An antibody Fv against ribosomal protein uL18

A tyrosine on a beta strand marked the site, with histidines and a phenylalanine nearby and lysines around the edges. The target was large ribosomal subunit protein uL18 from Sorangium cellulosum. All structures and binding outcomes here were computed, with no affinity measurements behind them.

Target sequence: MGMKIVGRERRKLRIRKKVEGTPERPRLSVFRSSKHIYAQVIDDVSGKTLAHASTLSKDLKGSLDEDNKVEAAKKVGALIARICKERQIDKVVFDRNGYLYHGRVSALAQAAREAGLDF

Starting Fv: VH: EVQLVQSGAEVKKPGASVKVSCKASGYDLDDYIMHWVRQAPGQGLEWIGGIIPAFGATYYRRKFQGRVTMTADTSTSTVYMELSSLRSEDTAVYYCARIRDPTFNWQSPIAYWGQGTLVTVSS VL: DVQVTQSPSSLSASVGDRVTITCRSSQSLLDFSGKNRLSWYLHKPGKAPQLLIYDASNRASGVPDRFSGSGSGTDFTLTISSLQPEDFATYYCLQSDFKRNTFGQGTKVEIK

Predicted complex (target, then binder):
């Protein structure tokens, strides 16, 4: 009399690579809507936000009365870079979150570079 | 006056899905983060995840990853949470909850809560 | 992941008593802006939770001054200086970070 052994199938999960930051080069991530633009700097190892800025930032209150969304994006870019500098964050990796690199997204990024953020 | 009005109670069988709605009024949905929190009978509060409606950006607690989907419809000022593959352990009151201040910082404190939606999962 | 533990799990008290509830985090809750990201909530059966204290020590709008929060880093305290009949409830602390929020297990305050 024989005994049949039934094995268990093990399913291997595939882990997808995406733009990730490190403590030495955290991730500058951008989000855009019709009304807002938002930048955050994330250490993906710890999962902590190291800096953030947006069209809602108190530091920009009243100064966005200029009606050009591209100019608002530039101010957000300069602000996130200034906050990073204050927190001794010099280098980032840029994550455009699937947005095309033009318009408000590129304006934010260029302003951040001009204000001293390396990426 | 901020109000979060949730959809009514639901009874579901194991393996089904539920979609709870949260209609926001008294503020601009695009300026805030919305969280979802639940409480099972006899248990404490449990954070499920959250969404930034302006961008559709979502973050979920690891144990719900793959079973929860949060969406927002800014034209109707409504956020949704859908939980799939329901188990009896998912029986709980589900709350939507808005942060206190207009910001996209996830660390901003939760301040305004919906009335809760009872979801019962039974065979 | 950040763990938060409340103490005690429950207590019995009388109207007028001073009540102290503690919350301990496995990691510092001080963020890069200098804020301790710890909040306190009151929750009664059949009602939505209510924010009492945010950023460790700031009283939310409309919260009576008998409620106060203190602490920093990993150790936090909610104090009710003179317990009122409406204060019998379950209290929760909440830590907030970029990707997740963690509630303490709760402290039930019951009438003696």
């Amino acid at each position: 009399m024989g005994m049949k052994i039934v094995g268990r199938e093990r399913r291997k999960l595939r882990i997808r690579k995406k733009v990730e930051g490190t403590p030495e080069r955290p991730r500058l991530s951008v989000f855009r809507s019709s009304k807002h633009i938002y930048a955050q700097v994330i250490d993906d190892v710890s999962g902590k936000t190291l800096a953030h800025a947006s069209t809602l930032s108190k530091d920009l209150k009243g100064s966005l009365d200029e009606d050009n969304k591209v100019e608002a994006a530039k101010k957000v870019g300069a602000l996130i870079a200034r906050i990073c500098k204050e927190r001794q964050i010099d280098k980032v990796v840029f994550d455009r979150n699937g947005y095309l690199y033009h318009g408000r997204v590129s304006a934010l990024a260029q302003a951040a570079r001009e204000a001293g953020l390396d990426f | 006056e901020v109000q979060l009005v949730q959809s009514g109670a639901e009874v579901k069988k194991p393996g089904a899905s539920v979609k709870v709605s949260c209609k926001a009024s008294g503020y601009d949905l695009d300026d805030y983060i919305m969280h979802w929190v639940r409480q099972a009978p006899g248990q404490g509060l449990e954070w499920i995840g959250g969404i930034i409606p302006a961008f559709g950006a979502t973050y979920y607690r690891r144990k719900f990853q793959g079973r929860v989907t949060m969406t927002a419809d800014t034209s109707t000022s409504t956020v949704y949470m859908e939980l799939s593959s329901l188990r009896s352990e998912d029986t709980a009151v589900y709350y939507c909850a808005r942060i206190r201040d207009p910001t996209f910082n996830w660390q901003s404190p939760i301040a305004y809560w919906g009335q809760g939606t009872l979801v019962t999962v039974s065979s | 992941d950040v763990q938060v533990t409340q103490s005690p799990s429950s207590l019995s008290a009388s109207v007028g008593d001073r009540v102290t509830i503690t919350c301990r985090s496995s990691q510092s809750l001080l963020d890069f802006s200098g804020k301790n990201r710890l909040s306190w909530y009151l929750h009664k059966p059949g009602k939505a939770p209510q924010l009492l204290i945010y950023d460790a020590s700031n009283r939310a709008s409309g919260v009576p001054d008998r409620f106060s929060g203190s602490g920093s880093g990993t150790d936090f305290t909610l104090t009710i200086s003179s317990l009122q009949p409406e204060d019998f409830a379950t209290y929760y602390c909440l830590q907030s970070d970029f990707k997740r929020n963690t509630f303490g297990q709760g402290t039930k305050v019951e009438i003696k």

Numbering is sequential along each chain. H: and L: mark the binder's heavy and light chains, and target residues have no prefix. At the start, that tyrosine, Tyr38, lay against H:Phe55 of CDR-H2 and H:Phe104 of CDR-H3. H:Asp28 and H:Asp31 paired with Lys35, while L:Phe32 rested on Leu50 and Arg87, and L:Phe98 on Lys48. Each design was made from the best one so far, called the parent sequence.

The first design carried H:D31K/H:P102E. In CDR-H1, H:Asp31 had formed a salt bridge with Lys35, hydrogen-bonded to His36 and leaned on Leu56, which H:Pro102 of CDR-H3 only grazed. The pair was predicted to make the Fv a far poorer binder than the parent sequence. No reliable pose emerged. A lysine facing Lys35 would plausibly turn attraction into repulsion, but this design could not apportion the loss between the edits.

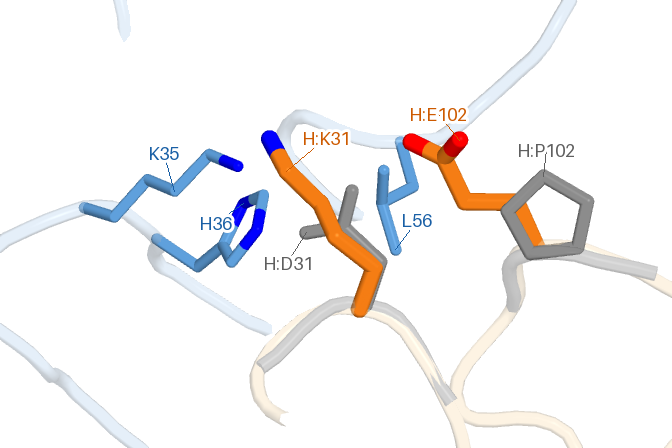
H:D31K/H:P102E laid onto the parent's pose, with old side chains in gray, new ones in orange, and target residues Lys35, His36 and Leu56 in blue. Each close-up shows one of several predicted models, with close polar atoms joined by dashes; some don't hold up in repeat predictions, and the text doesn't count them.

H:D31Y/H:T103M replaced the same aspartate along with H:Thr103, which lightly touched His52 and Leu56. With these edits in place, the binder fell far short of the parent sequence in the prediction and could not be placed with confidence. Tyrosine cannot form a salt bridge with Lys35, although the longer methionine may also have contributed.

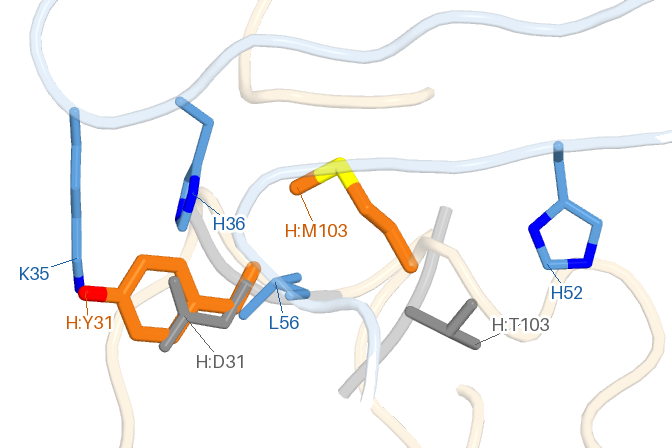
H:D31Y/H:T103M superposed on the parent's pose, with Lys35, His36, His52 and Leu56.

H:P102E alone changed the proline at the edge of Leu56. The modelled complex was likely far looser than that of the parent sequence, and its geometry was uncertain. This edit was therefore damaging even without H:D31K. So faint a contact hardly explained the loss, but glutamate's charge or length may have suited this part of the loop badly.

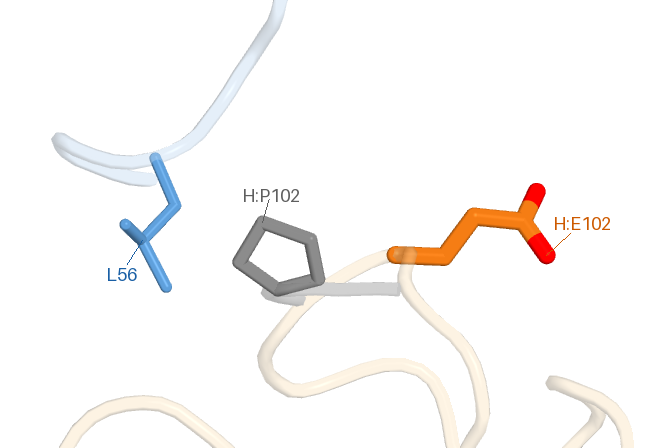
H:P102E laid onto the parent's pose beside Leu56.

In CDR-H2, H:A57L replaced an alanine that only just reached Phe31. Carrying this edit, the computed complex appeared more stable than the parent's. The leucine now packed against Phe31, and its larger aliphatic side chain probably covered ring surface that a methyl group had left exposed. The edit was carried forward.

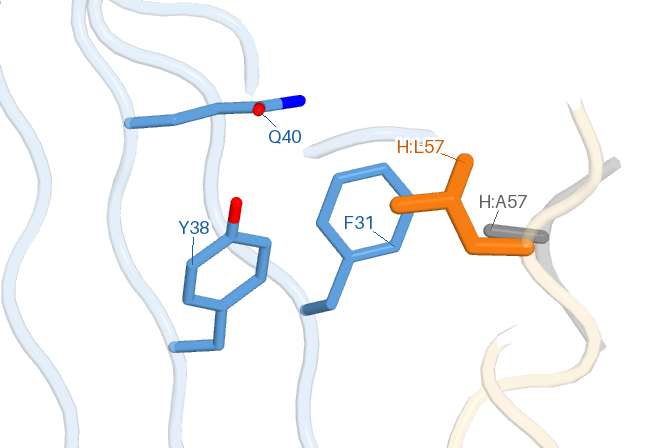
H:A57L with Phe31, Tyr38 and Gln40.

In CDR-L3, L:K99L changed a lysine in marginal contact with Ile42. Binding was expected to be far weaker than with the parent sequence. There was no trustworthy pose to inspect, and the lysine's slight contact did not account for so large an effect.

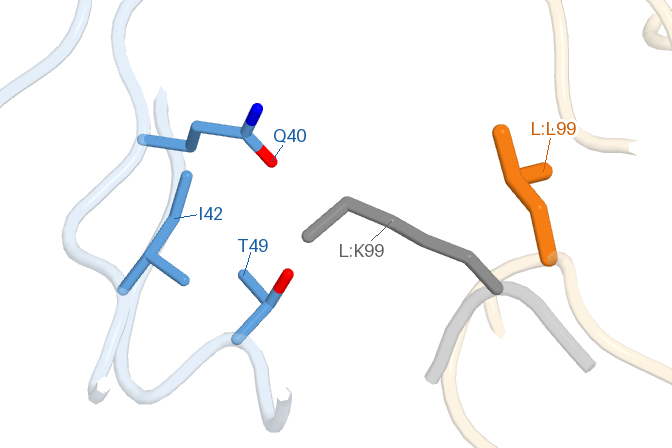
L:K99L near Gln40, Ile42 and Thr49.

H:N105D altered a CDR-H3 asparagine that lay against His52. Compared with the parent sequence, the edit was predicted to give a better binder. The aspartate sat against the same histidine, so the contacts offered no explanation. One possibility was that a negative charge, added with little change of shape, complemented this generally basic surface. H:N105D joined H:A57L in the parent sequence.

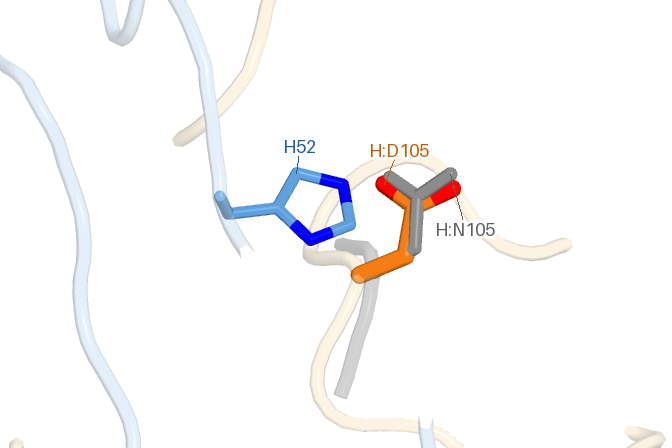
H:N105D beside His52.

H:P102N put asparagine in place of the proline that skimmed Leu56. With it, the binder roughly matched the parent sequence in predicted binding, and the edit was not kept. A backbone hydrogen bond to Lys61 appeared, while H:Phe104 lost contact with Ser54 and L:Phe98 with Lys48, so gains and losses may have cancelled. Proline itself seemed dispensable, which suggested that the earlier trouble at this position came from introducing glutamate.

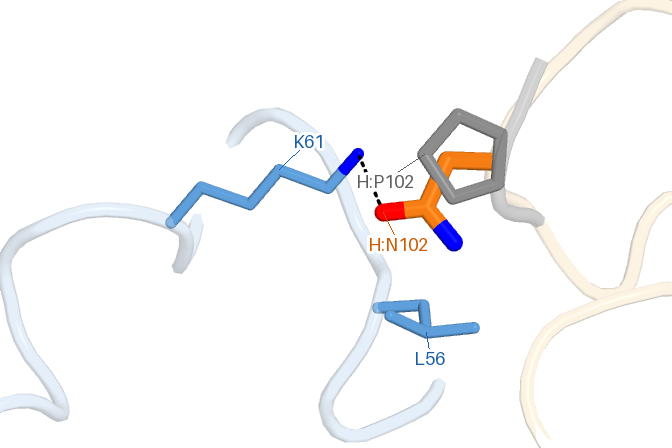
H:P102N with Leu56 and Lys61.

L:K99L was then made in the current parent sequence, where the lysine brushed Gly47. The modelled complex was likely much looser than the parent's, again without a dependable pose. Adding H:Asp105 had not made the leucine acceptable, and the cause remained unclear.

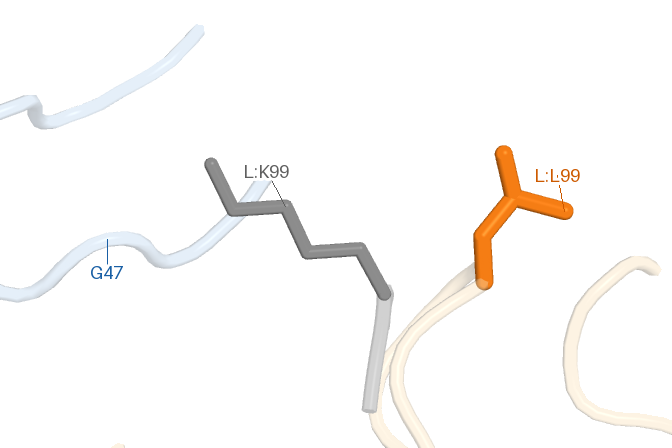
L:K99L beside Gly47.

H:D101E lengthened a CDR-H3 aspartate that had no persistent contact with the target. The computed complex appeared about as stable as that of the parent sequence, which was retained. Glutamate formed a salt bridge with Lys58, presumably thanks to the reach of its extra methylene. Such a bridge can return little more than it costs to desolvate and order two flexible side chains.

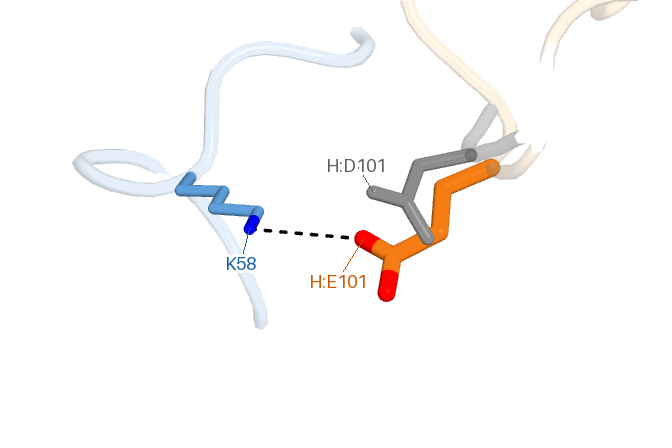
H:D101E and Lys58.

H:F55W enlarged the ring that nestled among Phe31, Arg32, Ser33, His36 and Tyr38. For this design, expected binding was far weaker than for the parent sequence. Tryptophan kept only Phe31 and Tyr38. Elsewhere, H:Leu57 lost a contact it had been making with Tyr38, and H:Phe104 came away from Ser54. The indole was probably too large to seat where the phenyl ring had, and so disturbed the surrounding packing.

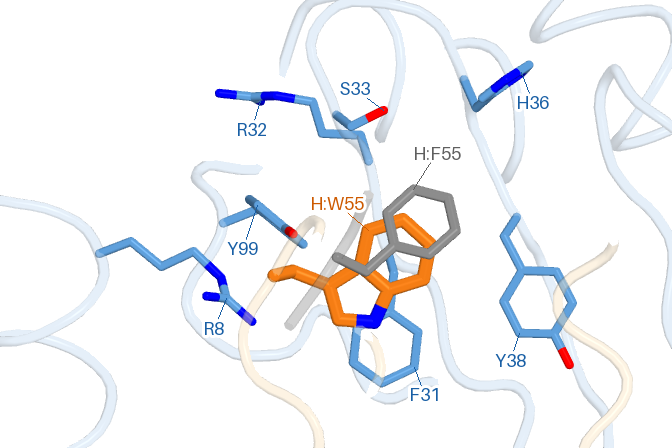
H:F55W among target residues including Phe31, Arg32, Ser33, His36 and Tyr38.

H:F104L replaced the phenylalanine that contacted His36, Tyr38, Ser54 and Leu56 and made a backbone hydrogen bond to Tyr38. The edit was predicted to leave a much poorer binder than the parent sequence. Leucine still touched Tyr38 and Leu56, but the other contacts and the hydrogen bond were gone. Hydrophobicity alone seemed insufficient here, perhaps because the flat ring both spanned the patch and held the backbone in position.

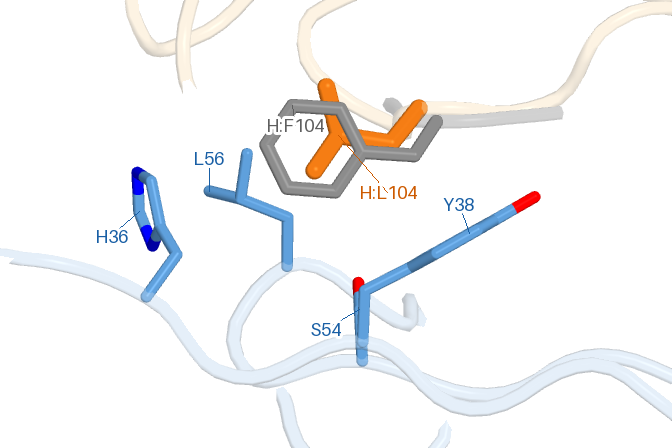
H:F104L with His36, Tyr38, Ser54 and Leu56.

H:D101E/L:K99L changed the aspartate with no steady partner and the lysine that grazed Gly47. With both in place, the binder outperformed the parent sequence in the prediction. H:Glu101 bridged to Lys58, and L:Leu99 packed against Gly47 and formed a main-chain hydrogen bond with it, although H:Leu57 lost touch with Tyr38. On this same parent, the glutamate alone had been neutral and the leucine alone very harmful, so the gain belonged to the combination. Perhaps the salt bridge steadied an orientation in which CDR-L3 could close on the Gly47 loop. Both edits were carried forward.

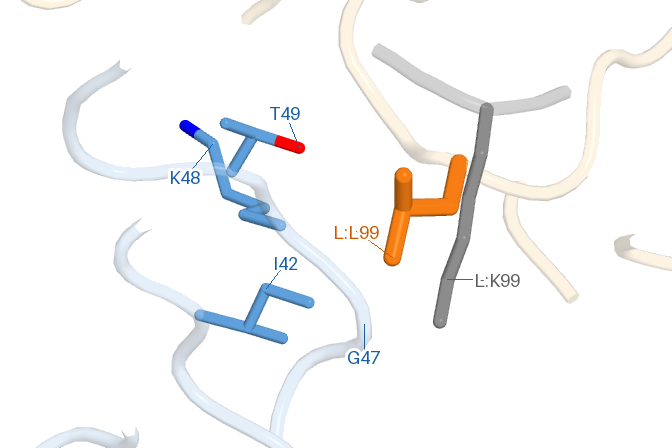
The L:K99L edit of the pair, with Ile42, Gly47, Lys48 and Thr49.

H:I52V/L:F98L trimmed an isoleucine lying against Tyr38 and the phenylalanine resting on Lys48. The modelled complex was likely about as tight as the parent's, and neither edit was kept. Valine made no lasting target contact, whereas leucine preserved the packing on Lys48. Unless the edits offset each other, the isoleucine's contact mattered little and an aliphatic group could serve against the lysine.

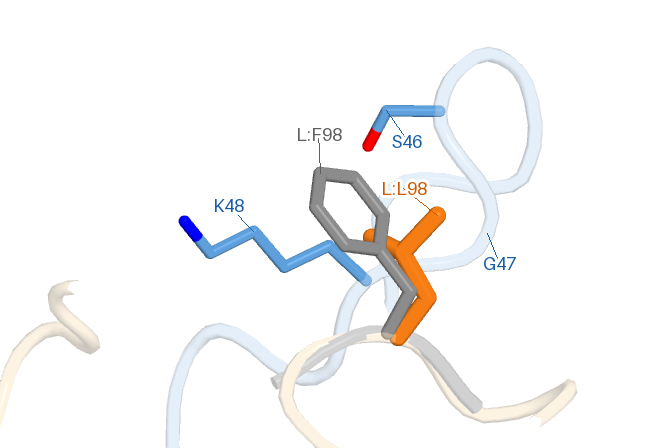
The L:F98L edit of the pair, with Ser46, Gly47 and Lys48.

L:L99H exchanged the leucine that packed and hydrogen-bonded at Gly47. Carrying histidine, the computed complex appeared less stable than that of the parent sequence. The new residue only skimmed Gly47 and Thr49, without the main-chain bond. H:Leu57 regained Tyr38 and L:Phe98 reached Thr49, but H:Asp31 left Leu56, L:Phe32 left Leu50, and H:Phe104 lost its backbone bond to Tyr38. Such scattered changes suggested that a poor local fit had shifted the whole Fv.

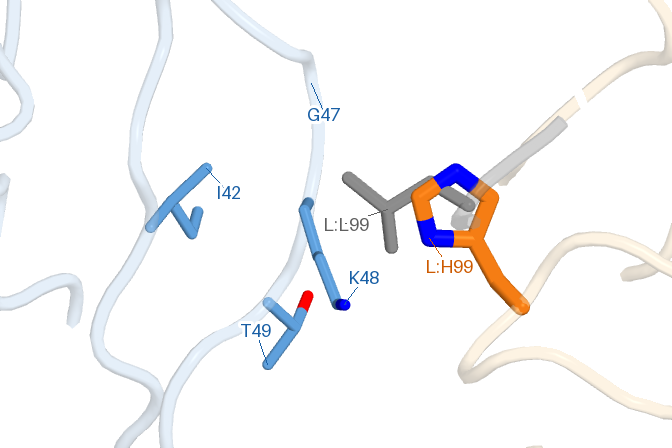
L:L99H with Ile42, Gly47, Lys48 and Thr49.

L:F98E put an acid in place of the ring on Lys48. Binding was expected to be weaker than with the parent sequence. The glutamate formed no salt bridge with the lysine and made only glancing contact with Ser46 and Gly47. Since leucine had kept the packing, this position probably used the hydrocarbon stem of Lys48 more than its charge.

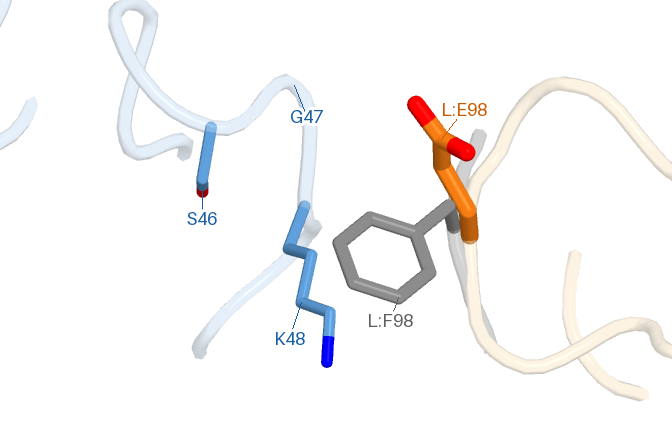
L:F98E near Ser46, Gly47 and Lys48.

H:D31K alone reversed the charge of the aspartate that engaged Lys35, His36 and Leu56. Against the parent sequence, it was predicted to give a poorer binder. Lysine retained only the Leu56 contact, and the nearby H:Asp28 also lost its salt bridge to Lys35. A positive charge here probably displaced Lys35 from the acidic patch that CDR-H1 had offered it.

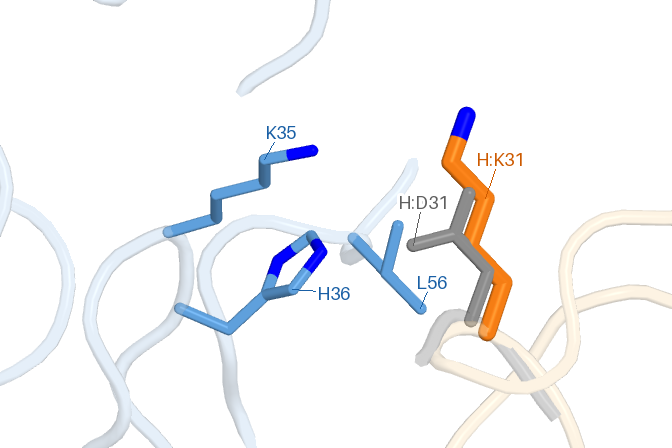
H:D31K with Lys35, His36 and Leu56.

H:Y59F/H:F104Y removed a hydroxyl from H:Tyr59, which hydrogen-bonded to Gln40, and added one to the ring set among His36, Tyr38, Ser54 and Leu56. With these edits, the binder was predicted to underperform the parent sequence by a wide margin, and no convincing pose was found. Losing the Gln40 bond, forcing a polar group into a close-fitting site, or both could have been responsible, as neither edit was tried alone.

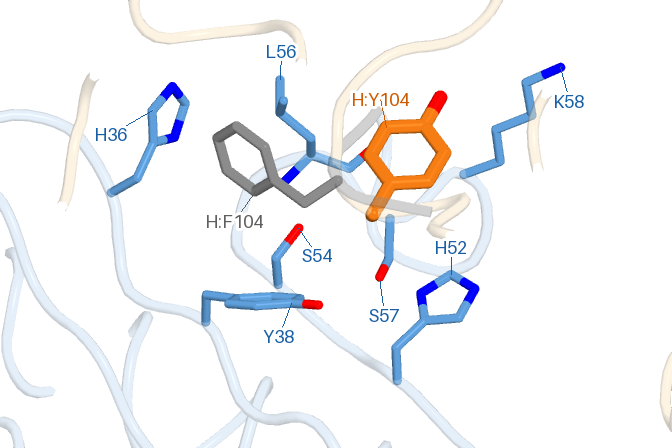
The H:F104Y edit laid onto the parent's pose, with target residues including His36, Tyr38, Ser54 and Leu56.

The best design overall carried H:A57L/H:D101E/H:N105D/L:K99L. It was predicted to bind far better than the starting Fv, and its interface was modelled with confidence.

Final Fv: VH: EVQLVQSGAEVKKPGASVKVSCKASGYDLDDYIMHWVRQAPGQGLEWIGGIIPAFGLTYYRRKFQGRVTMTADTSTSTVYMELSSLRSEDTAVYYCARIREPTFDWQSPIAYWGQGTLVTVSS VL: DVQVTQSPSSLSASVGDRVTITCRSSQSLLDFSGKNRLSWYLHKPGKAPQLLIYDASNRASGVPDRFSGSGSGTDFTLTISSLQPEDFATYYCLQSDFLRNTFGQGTKVEIK

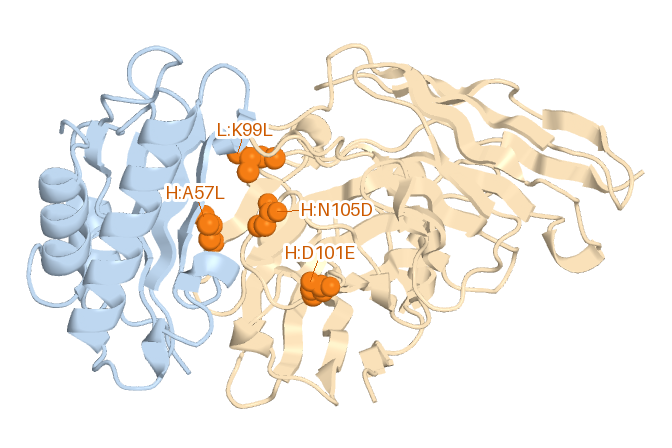
The whole final complex, with the target in pale blue, the binder in pale orange and the side chains that differ from the start as orange spheres.

Taken together, the predictions favored phenylalanines at H:55 and H:104 packed around Tyr38 and His36, with a leucine at H:57 extending the hydrophobic contact over Phe31. Around that core they favored acids, with H:Asp31 and its neighbor H:Asp28 facing Lys35, and H:Asp105 against His52. Glutamate at H:101, reaching Lys58, and leucine at L:99, lying on Gly47, helped only together. At L:98 they preferred a nonpolar side chain against Lys48, and the best design also retained H:Tyr59 at Gln40 and L:Phe32 on Leu50 and Arg87.

They disfavored a bulkier ring at H:55, leucine at H:104, lysine at H:31, glutamate at H:102, histidine at L:99 and the paired hydroxyl changes at H:59 and H:104. Basic as this surface was, an acid was favored only in particular places, and it was a poor trade for the hydrophobic packing on Lys48.